The surface this binder covers is a stretch of short helices and adjoining loops, with alanine, leucine, isoleucine and tyrosine side chains lying among charged ones. It belongs to a GCN5-related N-acetyltransferase from Eubacteriales. All structures and effects described here are computed, and none has been confirmed by experiment.

Target sequence: MVELRPVDKNNIDDVLTLEVHEYQKSYVSTVAESLAQAYAYNDNAYPFAVYSGDEIVGFIMMGYYEVKQYYTLWKFLIDKDHQRRGYGRQALALGIKFLKDRFDVDSVYTGVVPGNAVANRLYRSVGFVPTGLIELGMEEMRLVLSQEGQ

The starting design, a 66-residue helical minibinder: MSRKERERELFKELIRELFDLHAEAAERGEPPDKEELAELVREFIERAEDPENKELLEKVLKEVQQ

The two are predicted to dock like this:
Amino acid sequence: MVELRPVDKNNIDDVLTLEVHEYQKSYVSTVAESLAQAYAYNDNAYPFAVYSGDEIVGFIMMGYYEVKQYYTLWKFLIDKDHQRRGYGRQALALGIKFLKDRFDVDSVYTGVVPGNAVANRLYRSVGFVPTGLIELGMEEMRLVLSQEGQ
Amino acid sequence: MSRKERERELFKELIRELFDLHAEAAERGEPPDKEELAELVREFIERAEDPENKELLEKVLKEVQQ
Repeated sequence: MVELRPVDKNNIDDVLTLEVHEYQKSYVSTVAESLAQAYAYNDNAYPFAVYSGDEIVGFIMMGYYEVKQYYTLWKFLIDKDHQRRGYGRQALALGIKFLKDRFDVDSVYTGVVPGNAVANRLYRSVGFVPTGLIELGMEEMRLVLSQEGQ
Repeated sequence: MSRKERERELFKELIRELFDLHAEAAERGEPPDKEELAELVREFIERAEDPENKELLEKVLKEVQQ
């Protein structure tokens, strides 16, 4: 099982070691670049380290996009040596839960670079559907969250 | 070392230094010093070679000054 931990002084050096495979680098920002964006958009970025036990396996950053007034999966990567073990799906589920628990959202949005079939397949498998819009070179997708309980 | 690799290492260095400044302030029970953060970011803006990276760092600078 994975957990999300805030990025802080105690794990930052480990977080900065994360990387994807070479062929994936055109689809994914580096963690350092993503954290600089978190600084630049301080009130609207929620970065997390992804852990399996005591081992860091990935990075996920949720966000709020003020222009469109919605919450997003903004940055997401699993370390090249830990891919294809279900960690990505688990981390994504926790990030979506964070948004629902923290902000009571009805939908989560994301963008996928055309050609990134792995990410596209993952997002569709959890229920993201293309909205039909392309923004900044990325296909916009929406996940509608089901209402449970009262 | 290629230009892209230098820029990636530059961002790693900046992020580490930003976290160090926040941690030092937290040890004193204080918020980080905004002037100190801004001076750090300005140094990195000067060192960056990629115009898009400079633009991102200018946004970081604006935010840390608030």

The binder's first helix lies across target Ile12, Leu16, Ala32, Ala36 and Tyr39, and its third helix covers target Ala36 to Asn42. Mutations are always in the binder. Each variant is compared with the baseline, the best design so far.

Q: What does Phe19Tyr/Glu27Asp/Glu63Gln do to the starting design?

A: It is expected to help, and becomes the baseline. Tyr19 keeps the old ring's contacts with target Val7, Asp8 and Ile12. The shorter Asp27 forms a salt bridge with target Lys9, which glutamate only grazed, and Gln63 extends its packing from target Asn42 to Tyr39 and Ala40. Either gain could be responsible.

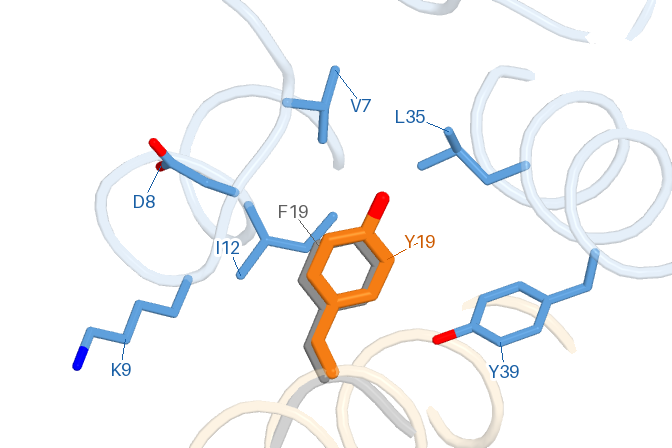
Phe19Tyr near target Val7, Asp8 and Ile12, with the old side chain gray, the new one orange and target residues blue. In every panel, a dashed line is a polar contact in that particular model; the text counts only contacts that most of the models share.

Q: How does Arg8Gln/Arg16Val/Asp27Tyr, all in the first helix, fare?

A: The calculation strongly disfavors it. Gln8 removes a positive charge near target Lys25, but Val16 loses the salt bridge to target Asp13 and most contact with target Leu16. Tyr27 gives up target Lys9. These losses probably outweigh any relief from repulsion.

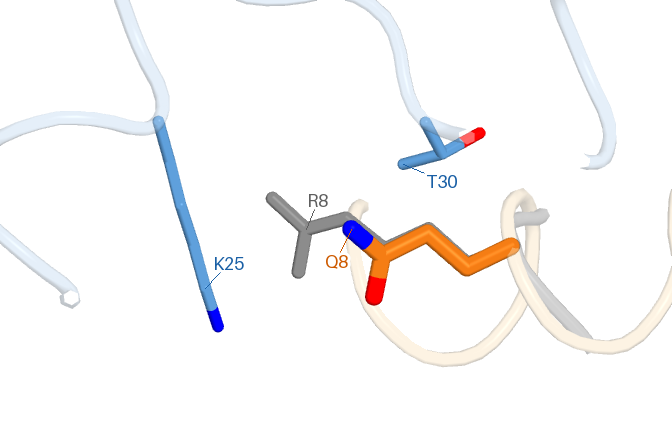
Arg8Gln beside target Lys25 and Thr30.

Q: What about Arg8Leu/Lys12Leu/Leu18Gln/Leu56Asn?

A: The predicted effect is strongly negative, and the model cannot place the binder reliably. In the baseline, Leu18 rests on target Tyr39 and Leu56 on target Ala36 and Gln37. Polar amides may suit these largely nonpolar contacts poorly, though no single cause can be identified.

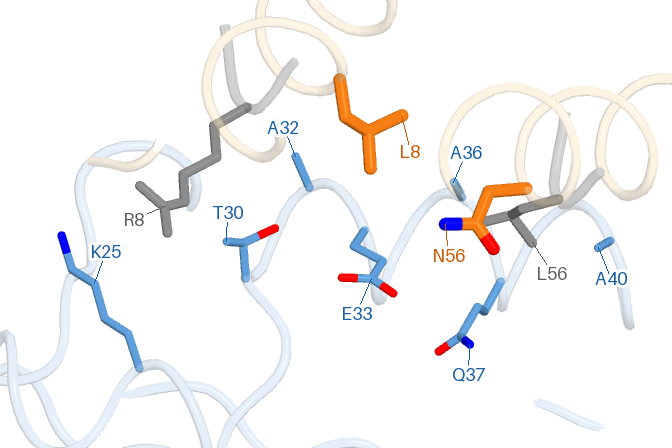
Leu56Asn and Arg8Leu laid onto the baseline pose, near target Lys25, Thr30, Ala36 and Gln37.

Q: Where does Pro32Ala/Lys59Ala/Lys62Ala/Gln63Pro lead?

A: It is predicted to be neutral, so the baseline stays. Binder positions 32 and 62 have no lasting target contact. Ala59 loses the hydrogen bond to target Tyr41, and Pro63 retains only target Ala40. Binder Val64 now reaches target Tyr39, perhaps compensating.

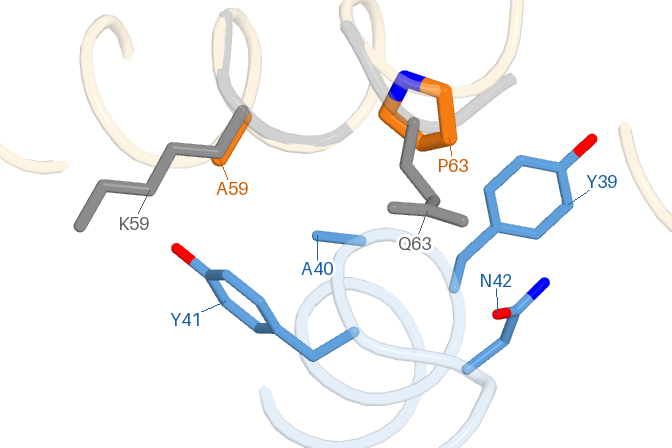
Gln63Pro and Lys59Ala beside target Tyr39, Ala40, Tyr41 and Asn42.

Q: What follows from Phe11Ile/Leu18Tyr/Val60Met?

A: By the model, this variant is much less likely to bind. Ile11 and Met60 both lose target Ala36, while Tyr18 stays on target Tyr39. Binder Ile15 slips off target Ile12 and Leu16, and binder His22 loses its hydrogen bond to target Tyr39. The larger residues at 18 and 60 may be displacing the helices.

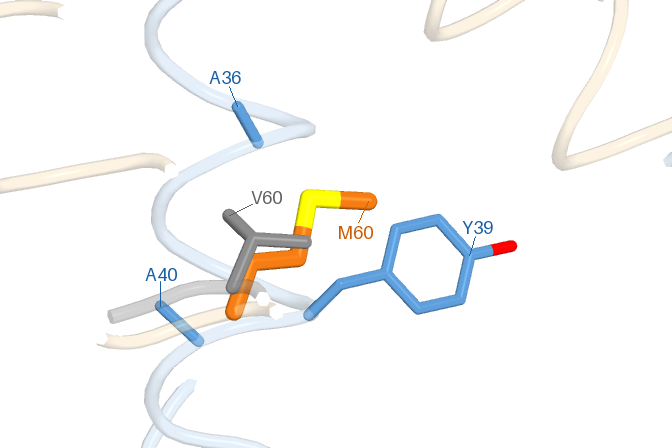
Val60Met against target Ala36, Tyr39 and Ala40.

Q: And Phe11Glu/Asp27Gln/Lys59Gln?

A: The predicted effect is negligible. Glu11 trades packing on target Ala32 and Ala36 for a hydrogen bond to target Thr30, while sitting near the like-charged target Glu33. The salt bridge to target Lys9 and the hydrogen bond to target Tyr41 disappear, so neither seems indispensable.

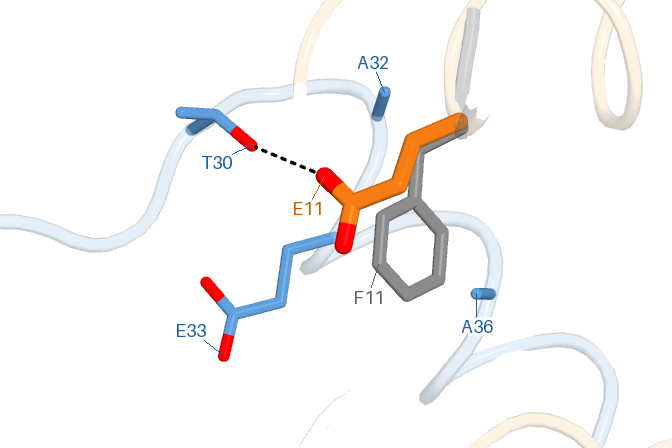
Phe11Glu among target Thr30, Ala32, Glu33 and Ala36.

Q: What does Val60Ala, in the third helix, do by itself?

A: It is expected to hurt. Valine touches target Ala36, Tyr39 and Ala40, whereas alanine reaches only Ala40. With nothing else changed, the likely cause is the nonpolar packing lost with valine's branched side chain.

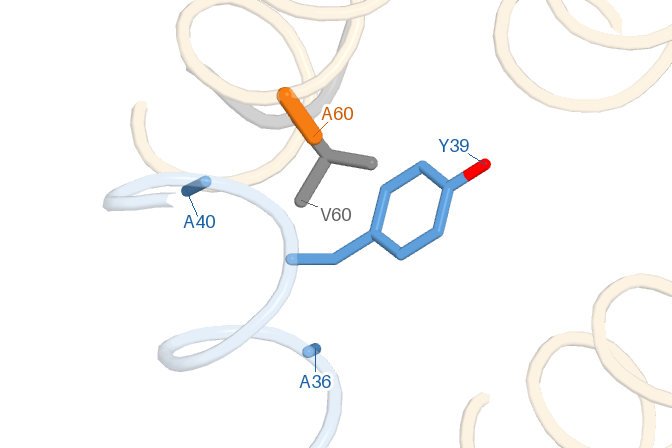
Val60Ala facing target Ala36, Tyr39 and Ala40.

Q: How does Phe11Tyr/Lys12Met/Asp27Glu/Lys59Arg compare?

A: The calculation shows no real preference. Tyr11 adds contact with target Glu33, and Met12 settles on target Leu16. Glu27, however, loses target Lys9, and Arg59 packs against target Ala40 and Tyr41 without lysine's hydrogen bond. Gains and losses may cancel.

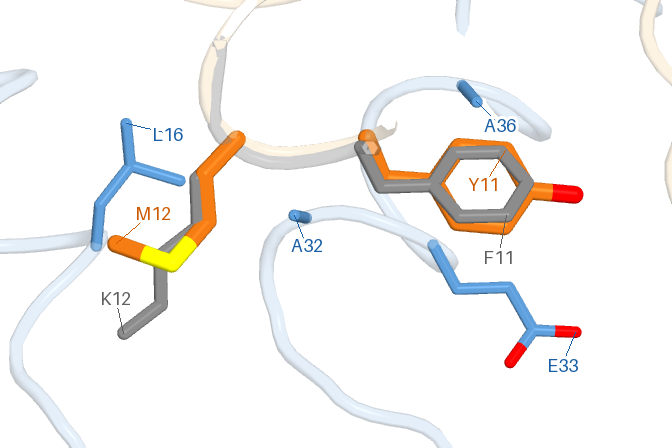
Phe11Tyr and Lys12Met near target Leu16, Ala32, Glu33 and Ala36.

Q: What is the effect of Glu7Lys/Ala26Glu/Asp50Leu/Lys59Ala?

A: It is predicted to be beneficial, and all four mutations enter the baseline. Two previously idle positions in the first helix form salt bridges, Lys7 with target Glu33 and Glu26 with target Lys9. Leu50, in a loop, stays clear of the target, and Ala59 again drops the hydrogen bond to target Tyr41. The new charge pairs are the likeliest explanation, though neither is tested alone.

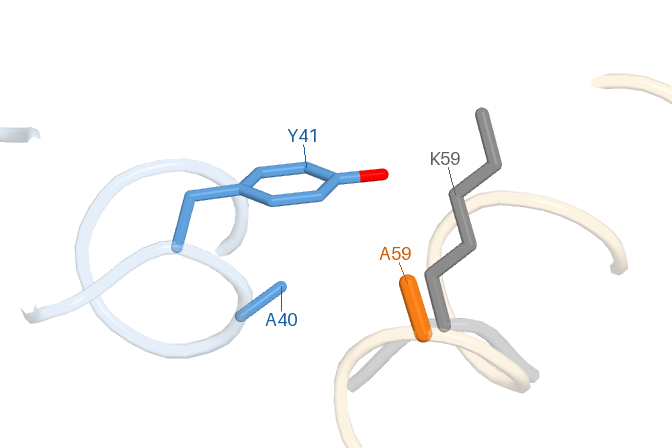
Lys59Ala beside target Ala40 and Tyr41.

Q: What happens with Phe11Met/Lys12Ile/Leu18Phe/Leu56His?

A: It is expected to hurt badly, and no dependable binding arrangement emerges. All four original residues touch the target, including Leu18 on target Tyr39 and Leu56 on target Ala36 and Gln37. Rigid rings may fit poorly where these leucines sit, but that remains a guess.

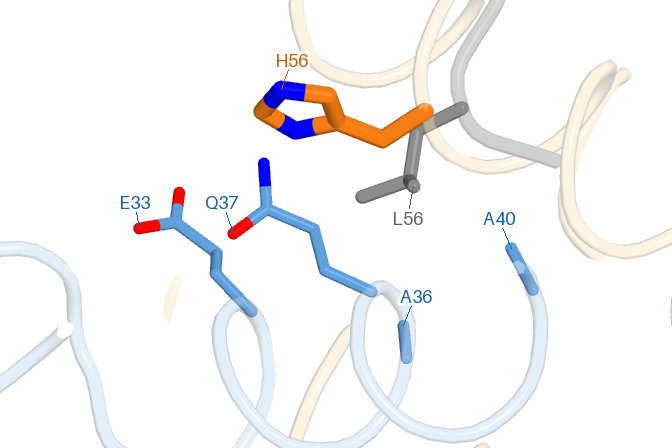
Leu56His near target Glu33, Ala36, Gln37 and Ala40.

Q: What about Phe11Ile alone?

A: The prediction is essentially unchanged, and Phe11 stays. Isoleucine keeps target Ala32 but loses target Glu33 and Ala36, and binder Lys7 loses its salt bridge. This tolerance suggests that Leu18Tyr or Val60Met drove the decline of Phe11Ile/Leu18Tyr/Val60Met, although the baseline has since changed.

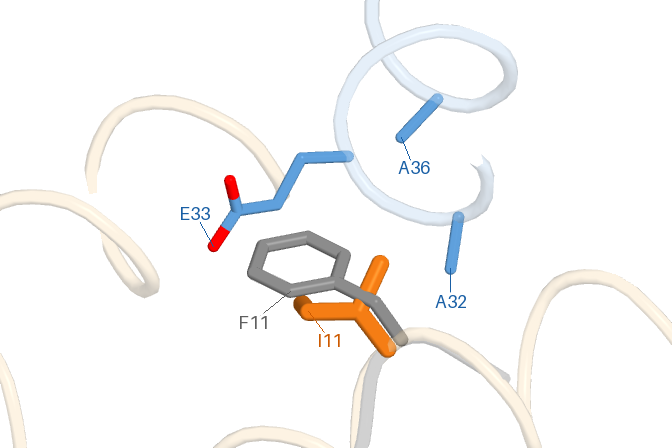
Phe11Ile beside target Ala32, Glu33 and Ala36.

Q: How does Glu9Ala, in the first helix, turn out?

A: It is predicted to be neutral and is not kept. Neither side chain has a stable contact with the target, so removing this charge costs the interface nothing evident.

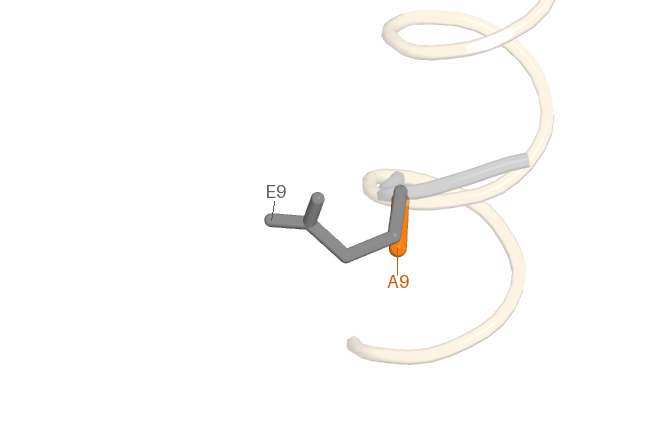
Glu9Ala, with no target residue close enough to draw.

Q: What comes of Glu26Arg/Leu56Phe/Ala59Asn/Gln63Asn?

A: This combination is heavily disfavored by the calculation. Arg26 reverses the charge that paired with target Lys9. Phe56 adds contact with target Ala40, and Asn63 hydrogen-bonds to the target backbone at Tyr39 and Ala40, while Asn59 contributes little. Yet binder Val60 loses target Ala36 and binder Val64 loses target Tyr39, suggesting that the third helix sits less snugly.

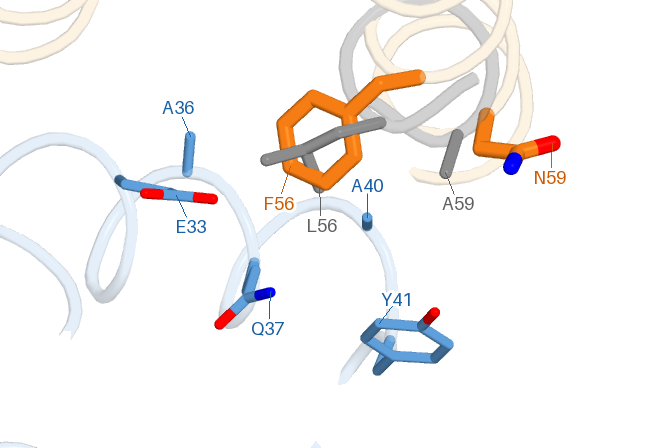
Leu56Phe and Ala59Asn near target Ala36, Gln37, Ala40 and Tyr41.

Q: And Asn53Ser, in the third helix?

A: The predicted effect is positive, and Ser53 joins the baseline. Neither residue makes a consistent target contact, so the contacts do not explain the gain.

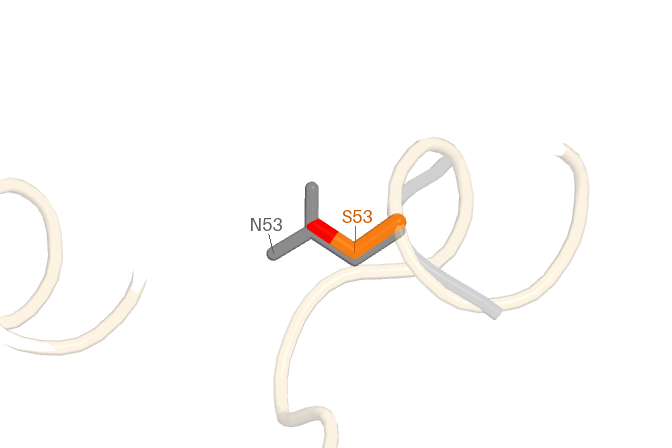
Asn53Ser, with no target residue near enough to show.

Q: What does Lys7Arg/Phe11Leu/Leu37Asn/Ala59Met bring?

A: It is predicted to be strongly deleterious. Arg7 keeps the salt bridge to target Glu33, Leu11 loses target Ala36, and Met59 adds target Ala40. Asn37, in the second helix, loses a faint contact with target Tyr39. These modest shifts hardly explain so large a drop; replacing leucine with a polar residue might disturb the binder's own packing.

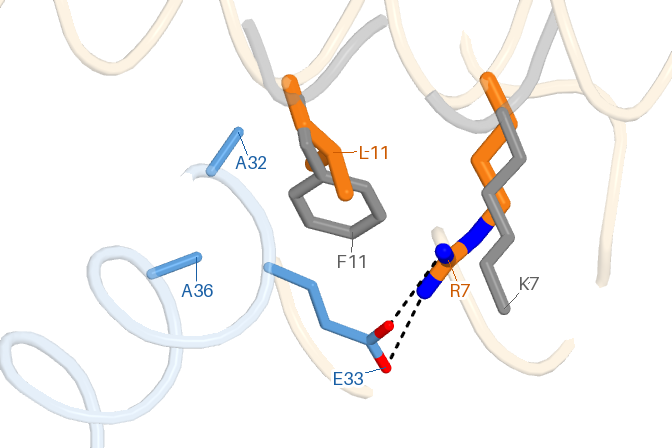
Phe11Leu and Lys7Arg by target Ala32, Glu33 and Ala36.

Q: How does Tyr19Glu/Leu56Tyr/Val60Leu fare?

A: The model finds it far less likely to bind and gives no trustworthy placement. Glu19 would put a negative charge where a ring lay against target Val7, Asp8 and Ile12, inviting repulsion from the aspartate. Tyr56 and Leu60 could also crowd target Ala36.

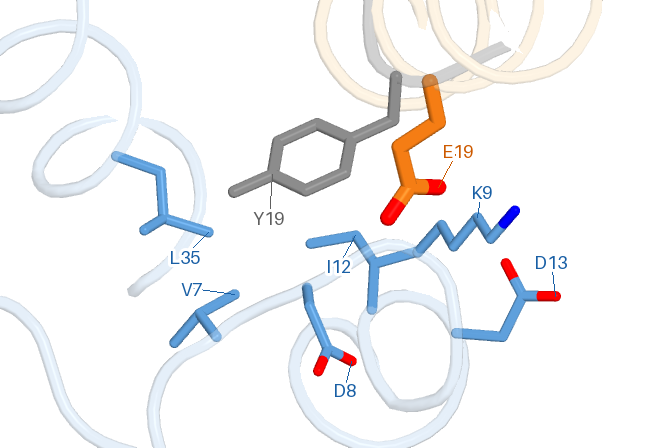
Tyr19Glu laid onto the baseline pose, near target Val7, Asp8 and Ile12.

Q: What does Arg16Lys do?

A: Its predicted effect is neutral, leaving Arg16 in place. Lysine preserves both the salt bridge to target Asp13 and the packing on target Leu16, so either long, positive side chain appears to serve.

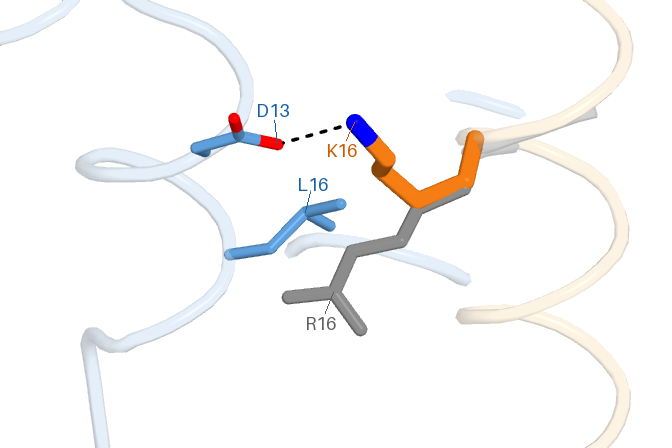
Arg16Lys beside target Asp13 and Leu16.

The best design overall carries Glu7Lys/Phe19Tyr/Ala26Glu/Glu27Asp/Asp50Leu/Asn53Ser/Lys59Ala/Glu63Gln. The calculation favors it greatly over the start and models its interface with confidence.

Final sequence: MSRKERKRELFKELIRELYDLHAEAEDRGEPPDKEELAELVREFIERAELPESKELLEAVLKQVQQ

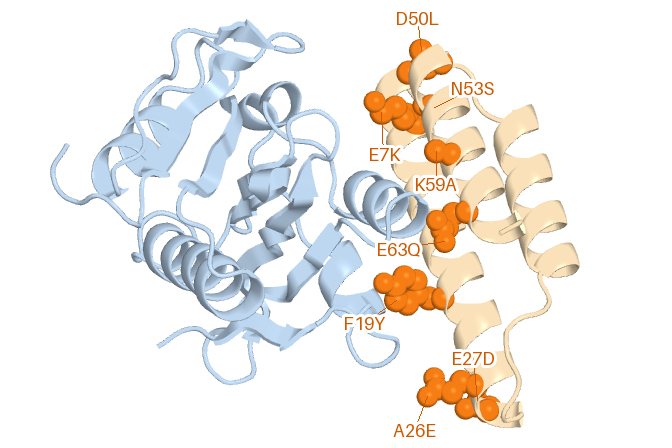
The final complex, with the target pale blue, the binder pale orange and side chains that differ from the start as orange spheres.

For this target, the predictions favor a close-fitting nonpolar center. Binder Ile15 covers target Ile12, Leu16, Ala32, Leu35 and Ala36, and binder His22 hydrogen-bonds to target Tyr39, though neither is varied here. Leu18 and Val60 also meet target Tyr39, Leu56 lies on target Ala36 and Gln37, and an aromatic ring at 19 covers target Val7, Asp8 and Ile12.

Around that center, they favor complementary charges: a positive side chain at binder position 7 for target Glu33, a long positive one at 16 for target Asp13, and acidic ones at 26 and 27 for target Lys9. Serine is preferred to asparagine at binder position 53, while positions 11 and 59 appear tolerant.

The predictions argue against shrinking Val60. They also caution against enlarging it, placing rings or polar residues at 18 or 56, making 19 acidic, or making 26 positive, though those changes appear only alongside other mutations.